The target is 6-carboxy-5,6,7,8-tetrahydropterin synthase from the PVC group of bacteria: MKISKEFDWEMAHRLLDHESGCRNMHGHSYRMELEIEGEPDESGMIVDFDQVSKILRPLIAELDHSFLCDERDAVLIAFLREQDMKHKVVPFRTTVENLCTYFAGHLQTALAPISNVQGFSMRIYETARNSAVVDVKLREE

The starting binder is a nanobody: DVQLQASGGGSVQAGGSLRLSCVASQNIFINSVSGWYRQVPGSQRERVALIVGSFTNYAGSVEGRFTISRDNAKNSIYLQMNNLKPEDSAVYYCRAFTDDSYWGQGTQVTVSS

Computed backbone of the complex, before any changes:
Amino acid sequence: MKISKEFDWEMAHRLLDHESGCRNMHGHSYRMELEIEGEPDESGMIVDFDQVSKILRPLIAELDHSFLCDERDAVLIAFLREQDMKHKVVPFRTTVENLCTYFAGHLQTALAPISNVQGFSMRIYETARNSAVVDVKLREE
Amino acid sequence: DVQLQASGGGSVQAGGSLRLSCVASQNIFINSVSGWYRQVPGSQRERVALIVGSFTNYAGSVEGRFTISRDNAKNSIYLQMNNLKPEDSAVYYCRAFTDDSYWGQGTQVTVSS
Repeated sequence: MKISKEFDWEMAHRLLDHESGCRNMHGHSYRMELEIEGEPDESGMIVDFDQVSKILRPLIAELDHSFLCDERDAVLIAFLREQDMKHKVVPFRTTVENLCTYFAGHLQTALAPISNVQGFSMRIYETARNSAVVDVKLREE
Repeated sequence: DVQLQASGGGSVQAGGSLRLSCVASQNIFINSVSGWYRQVPGSQRERVALIVGSFTNYAGSVEGRFTISRDNAKNSIYLQMNNLKPEDSAVYYCRAFTDDSYWGQGTQVTVSS
């Protein structure tokens, strides 16, 4: 049996892969689609939706209306600090793939102790048509 | 070479509205942190509003009264200023930031009580 929940946030970032100074700022309305697979327990739930929210909302709140900065982007970080703008520095390139891996890693750790949860699928859209997905299996057959 | 030109300033009574425009010589606003700053004589320029993508940010003193927007087809950003107060009187400058900053010429806004 599967349950689903969605989250969204507004975030800006840029990638440092253009050495000639092509450092385009991207702002996106991100959307996460989460499916959790498992067996209902004695309460009739696979997992409480509020419990899922308690895991993910703090992470999303750090990113919402904020800049996500690759730690190597000293120019952007200095600008944001000078402007007193909300931002988070991370040790990875801010691709939607890496962002999805980041969220999925946190959720995997939090759900691992819940024996009736089999796994989950997490998809993050950076635009209406562009997304990354991570599938996580928590239980071996 | 990117040039920014700000316009739309003027004199208005308190409670009035103005709309500022900033036109770029190239399509820069889509790929930058862009926005509006203001300066009164003897003070530093202060941030008013910024836009990147659909994400906006406002100074607390203007939140709820001012709205920033971008029109990529016209290479322009705008600042709609409603419910103007005398303390909003300043020279307003547009900016586009990438690795360097590009600044427009100022446009004067004067709000009389």

Residues are numbered sequentially along each chain, not by an antibody scheme. However reasonable they look, all the structures and binding effects here are computed, not measured.

The site combines a hydrophobic patch (target Ala12, Met25, Phe67, Phe79 and Met85) with polar and charged neighbors. In the binder's CDR1 loop, Asn31 and Val33 meet target Met25. In CDR2, Val52 and Phe55 lie against target Phe67, while Ser54 hydrogen-bonds to target Glu10 and Ser29. In CDR3, Phe97 rests on target Phe79, and Asp99 forms salt bridges with target Arg14 and Arg23. The framework also takes part, with binder Tyr37 and Arg47 reaching target Gln83 and Met85, respectively.

## Round 1: F55I, F97Y

Together, F55I and F97Y give a far poorer predicted binder than the starting design. Binder Phe55 originally packs against target His65 and Phe67, and binder Phe97 against target Phe79. Removing one ring and adding a hydroxyl to the other may spoil these fits, but the variant cannot be placed reliably on the target.

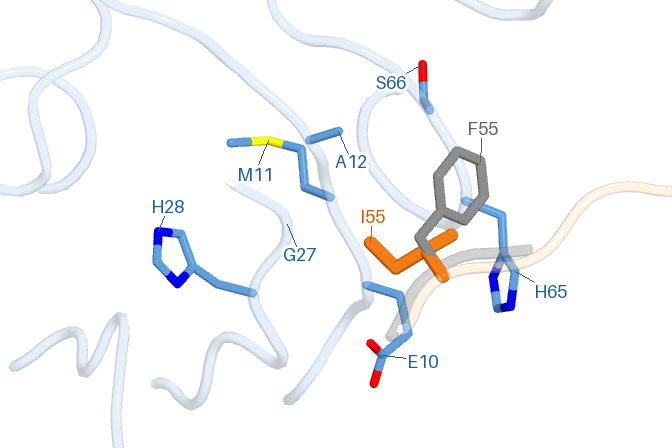
F55I on the earlier pose, with the old side chain gray, the new one orange and target residues, including Glu10, Ala12 and His65, blue. Here and below, any dashes link polar atoms that lie close in one sampled model; the description keeps to bonds found in a majority of the models.

## Round 2: N31H, F55H

The pair N31H and F55H is computed to be strongly unfavorable. Binder Asn31 normally lies against target Asn24 and shares a backbone hydrogen bond with target Met25. Histidine keeps a ring at position 55 but is more polar, which may suit target Phe67 less well. No dependable pose is available to check this.

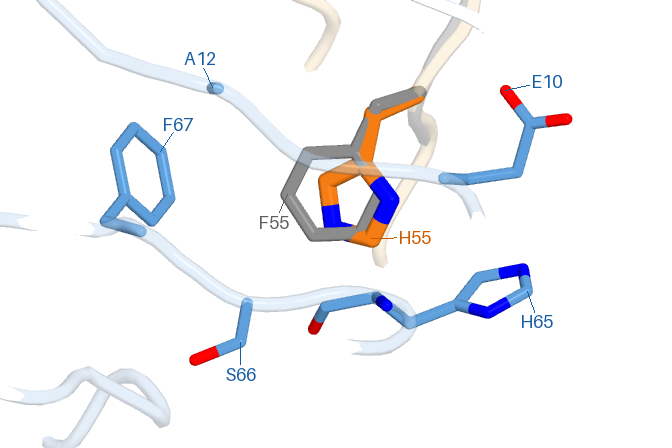
F55H on the earlier pose, near target Ala12, His65 and Phe67.

## Round 3: N31F, S32N, V52I, S54D

With N31F, S32N, V52I and S54D, predicted binding is much poorer, and the new contacts are uncertain. Binder Asp54 would bring a negative charge toward target Glu10, while binder Ile52 adds bulk against target Ala12, Met25 and Phe67. Either could hurt, as could the CDR1 substitutions.

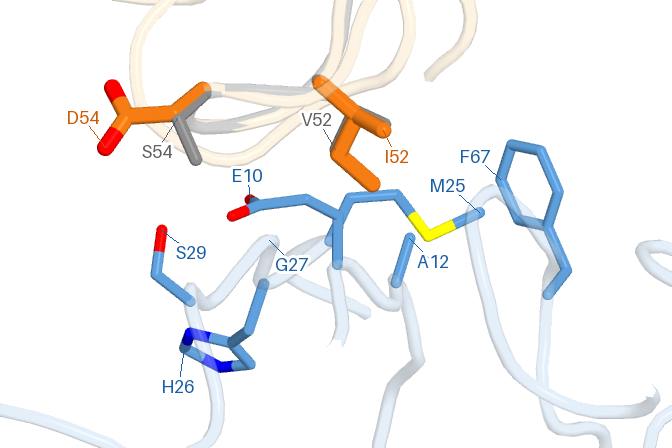
V52I and S54D on the earlier pose, among target Glu10, Met25, Ser29 and Phe67.

## Round 4: F97L, D99R

Combining F97L with D99R makes a far poorer predicted binder. The ring facing target Phe79 disappears, and the acid paired with target Arg14 and Arg23 becomes another arginine. Charge repulsion is a reasonable inference, although the variant has no trustworthy pose.

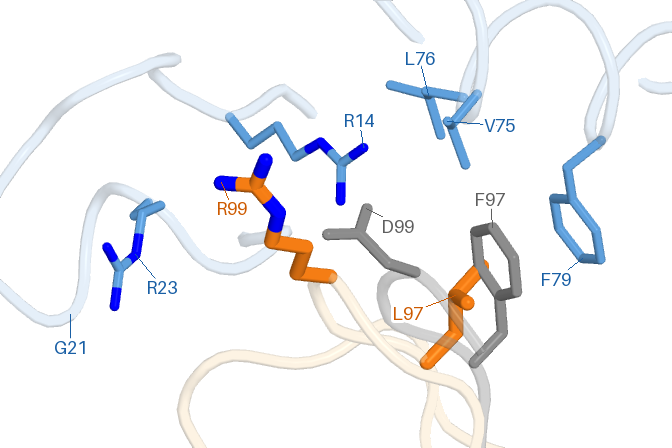
D99R and F97L with target Arg14, Arg23 and Phe79.

## Round 5: N31G, F55W

N31G with F55W is computed to be unfavorable. Glycine removes the side chain beside target Asn24 and may loosen CDR1, while tryptophan needs more room near target His65 and Phe67. The complex is too uncertain to tell these possibilities apart.

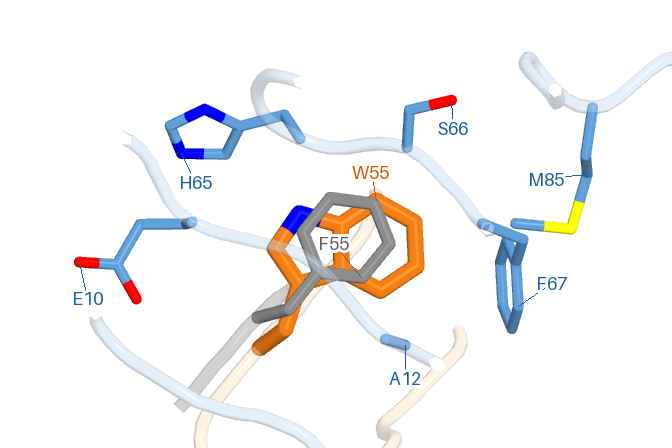
F55W beside target His65, Ser66 and Phe67.

## Round 6: F97I, T98D

The variant carrying F97I and T98D is a poorer predicted binder. Binder Thr98 only grazes target Arg14, so an acid here might seem to offer a salt bridge, but no reliable pose supports one. Isoleucine may also cover target Phe79 less well than a flat ring does.

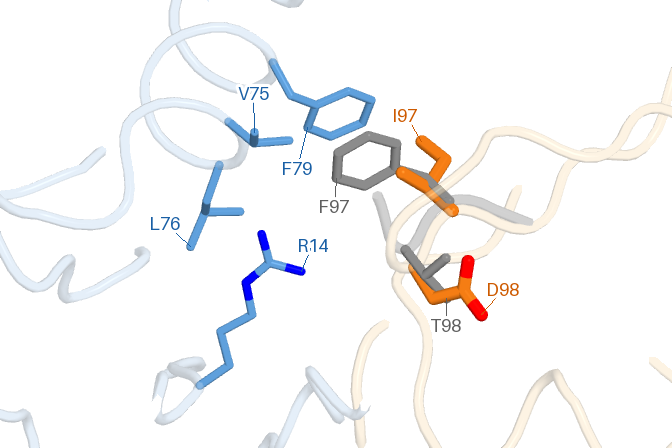
F97I and T98D on the earlier pose, near target Arg14, Val75, Leu76 and Phe79.

## Round 7: N31T, R95E

Predicted binding falls sharply with N31T and R95E, so the starting design remains the best design so far. Binder Arg95 lies against target Phe79, and an aromatic face generally suits arginine better than glutamate. Threonine adds branching near the backbone bond to target Met25. Without a settled pose, both explanations are tentative.

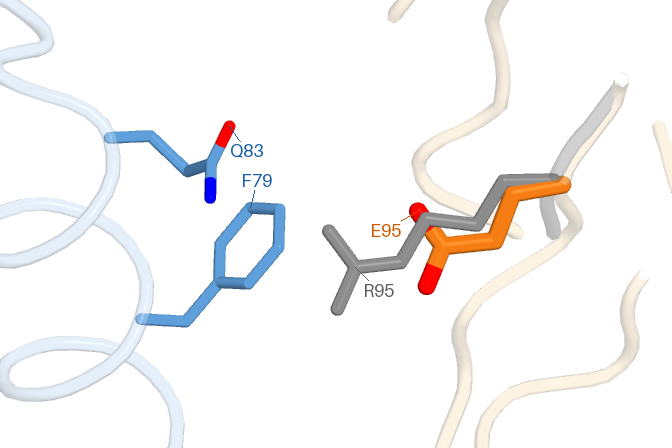
R95E on the earlier pose, beside target Phe79 and Gln83.

## Round 8: F97W, D99N

F97W with D99N is computed to be favorable, and both substitutions are carried forward. Where binder Phe97 packs only against target Phe79, Trp97 also reaches target Val75 and Leu76, spreading its larger ring over the nonpolar side of a helix. Binder Asn99 gives up the salt bridges and instead hydrogen-bonds to target Arg14.

Elsewhere, binder Val52 gains target His26 and binder Phe55 gains target Ser66, while binder Arg95 eases off target Phe79. The broader helix contact plausibly explains the improvement, though neither substitution is tested alone.

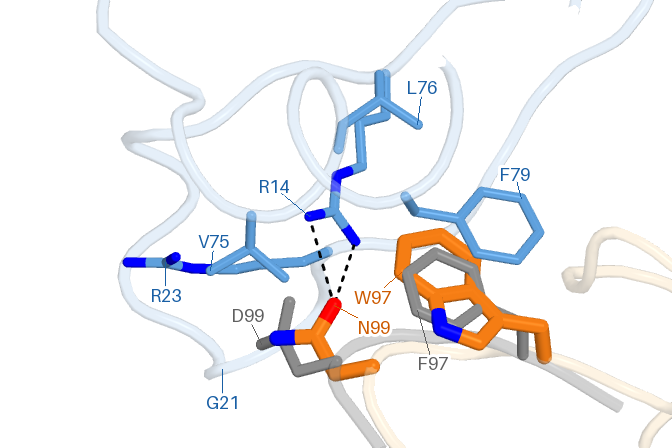
F97W and D99N with target Arg14, Arg23, Val75, Leu76 and Phe79.

## Round 9: I30V, S32I

Adding I30V and S32I yields a far poorer predicted binder than the round 8 design. Both original residues merely brush target Met25, and the variant cannot be placed with confidence, so the contacts do not explain the loss.

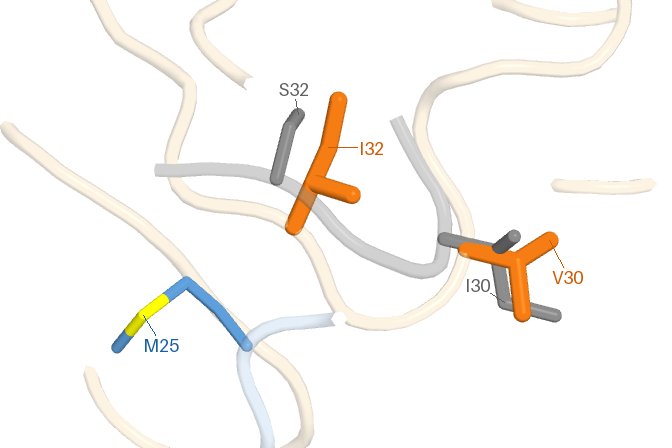
S32I and I30V on the earlier pose, near target Met25.

## Round 10: G53S, S54I, T56S, N99D

The set G53S, S54I, T56S and N99D is computed to be highly unfavorable, and its pose is unresolved. In the best design so far, binder Ser54 hydrogen-bonds to target Ser29 and, backbone to backbone, to target Gly27. Isoleucine removes its hydroxyl, and replacing binder Gly53 may strain the loop. Restoring the acid at position 99 does not rescue the combination.

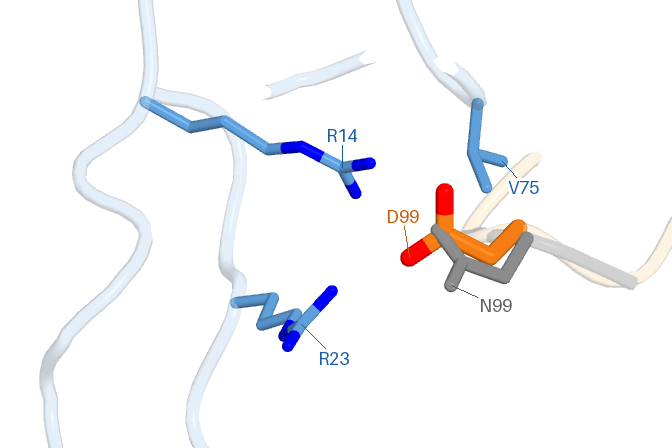
N99D on the earlier pose, near target Arg14, Arg23 and Val75.

## Round 11: G53H, N99D

G53H and N99D produce a much poorer predicted binder, which adopts a different pose. Binder Gly53 sits lightly against target Gly27, whereas His53 lands on target Thr101. Binder residue 99 leaves target Arg14 for a salt bridge with target Lys88 and hydrogen bonds to target Tyr102 and His106, close to the like charge of target Glu62. Histidine may simply not fit the original site; attractive contacts elsewhere do not imply a better design.

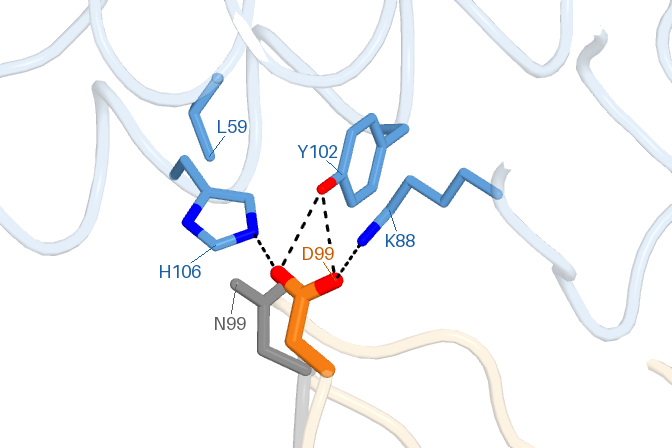
N99D with the old binder laid onto the new pose, near target Lys88, Tyr102 and His106.

## Round 12: V52Y, N99Q

V52Y with N99Q is computed to be strongly unfavorable, and the binder again shifts. Binder Val52 nestles among target Ala12, Met25, His26 and Phe67, but Tyr52 lies on target Thr101, suggesting that the original space is too small for it. Binder Gln99 loses the bond to target Arg14 and only skims target Glu62 and Lys88.

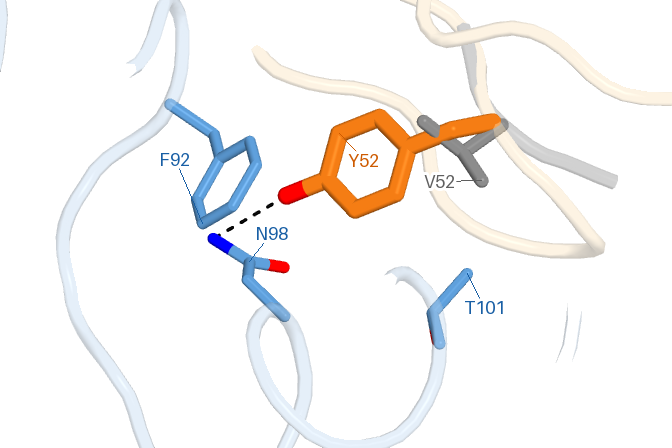
V52Y with the old binder laid onto the new pose, near target Phe92, Asn98 and Thr101.

## Round 13: L50I, R95S

L50I and R95S give a better predicted binder, which becomes the best design so far. Binder Ile50 keeps leucine's contact with target Met85 and adds target Phe67, perhaps because branching nearer the backbone suits this patch. Binder Arg95, by now only marginally touching target Phe79 and Gln83, becomes a serine with no persistent contact.

Binder Trp97 also gains target Arg14, while binder Phe55 and Asn57 lose target Ser66 and Met85, respectively. The benefit could come from the new packing, from shedding an underused charge, or from both.

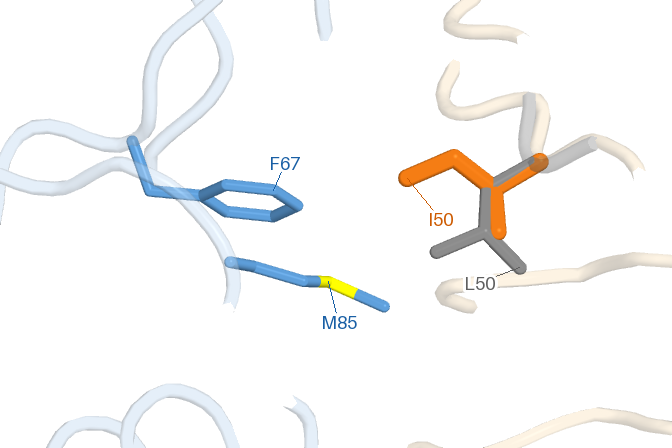
L50I beside target Phe67 and Met85.

## Round 14: N31V, S32K

Against the round 13 design, N31V with S32K is computed to be very unfavorable. A branched hydrophobic residue replaces the amide beside target Asn24, and a long cation replaces the serine near target Met25. Either might disturb CDR1, but no credible pose emerges to show how.

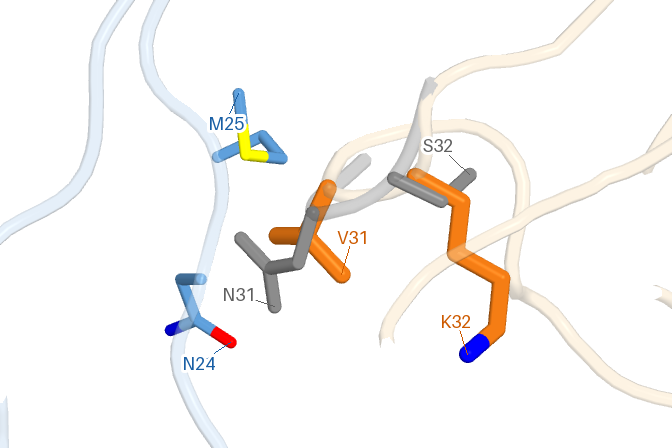
N31V and S32K with target Asn24 and Met25.

## Round 15: N31K, S54V, F55W, T98S

The combination of N31K, S54V, F55W and T98S is a poorer predicted binder. Binder Lys31 preserves asparagine's contacts, and binder Trp55 adds target Met11 and Gly27 to those of phenylalanine. However, binder Val54 trades the backbone bond to target Gly27 for packing against target His28. Target Arg14 loses both its hydrogen bond to the backbone of binder residue 98 and its contact with binder Trp97. These losses may outweigh the extra packing.

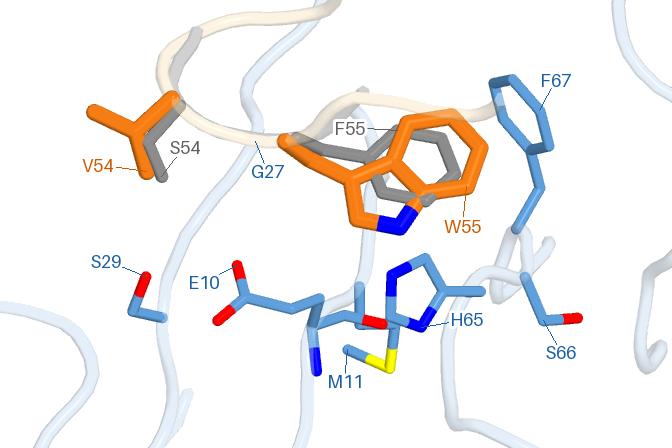
F55W and S54V among target Glu10, Met11, Gly27, Ser29 and His65.

## Round 16: N31H, I50L

N31H and the reversion I50L are together computed to be unfavorable. Binder His31 retains the contacts with target Asn24 and Met25, but binder Leu50 no longer reaches target Phe67. Binder Arg47 also loses a hydrogen bond to the backbone of target Gln83, while binder Phe55 regains target Ser66. This fits a preference for isoleucine at position 50, although histidine may share the blame.

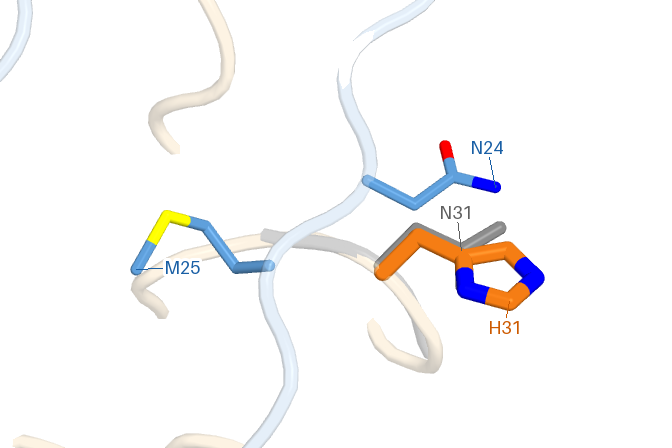
N31H beside target Asn24 and Met25.

## Round 17: S54T, F55L, N57Q, T98L

With S54T, F55L, N57Q and T98L, the design is a better predicted binder, and all four are kept. Binder Thr54 retains the backbone bond to target Gly27 and adds hydrogen bonds to target Glu10 and Ser29. Threonine is branched like the valine and isoleucine tried here, but has serine's hydroxyl, which may be what matters.

Binder Gln57, longer than asparagine, turns a glancing contact with target His65 into a hydrogen bond to its backbone. Binder Leu55 keeps target Ala12 and His65, gains target Met11 and gives up target Glu10 and Phe67. Binder Leu98 loses the backbone bond to target Arg14 and touches the surface only lightly, and binder Val52 loses target His26. The added hydrogen bonds may compensate, but no single substitution can be credited.

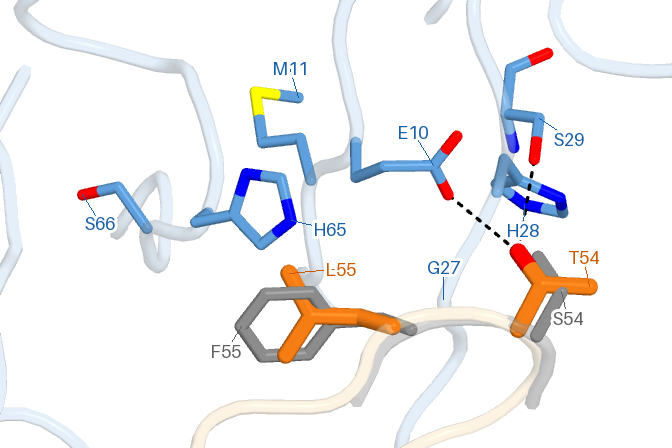
F55L and S54T among target Glu10, Met11, Gly27, Ser29 and His65.

## What the target wants from a binder

The round 17 design is the best overall and a far better predicted binder than the start. It carries L50I, S54T, F55L, N57Q, R95S, F97W, T98L and D99N, and its interface is modelled with confidence.

Its sequence is: DVQLQASGGGSVQAGGSLRLSCVASQNIFINSVSGWYRQVPGSQRERVAIIVGTLTQYAGSVEGRFTISRDNAKNSIYLQMNNLKPEDSAVYYCSAWLNDSYWGQGTQVTVSS

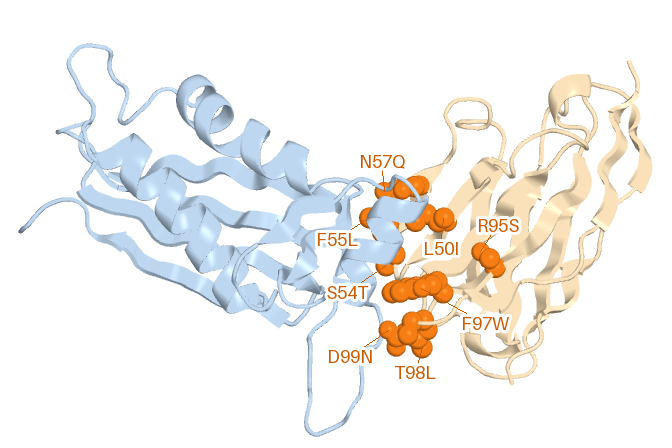
The final complex, with the target pale blue, the binder pale orange and side chains that differ from the start as orange spheres.

The predictions favor compact hydrophobic side chains around target Met25 and Phe67, supplied by binder Val33, Ile50 and Val52, and a broad aromatic, binder Trp97, across target Val75, Leu76 and Phe79. Leucine suffices at binder position 55, where both tryptophan variants fare worse.

Around this core, they favor hydrogen bonding: a small hydroxyl-bearing residue at binder position 54 for target Glu10 and Ser29, glutamine at 57 for the backbone of target His65, and asparagine at 99 for target Arg14. Binder Tyr37 and Arg47 hold target Gln83, though, like Val33, they are never varied.

The predictions discourage bulky residues at binder positions 52 and 53, an acidic or purely hydrophobic residue at 54, an aliphatic one at 97 and a positive charge at 99. They also favor leaving binder Asn31 and Ser32 in place, where the CDR1 backbone meets target Met25. Because every round changes several residues, these preferences are inferred from combinations.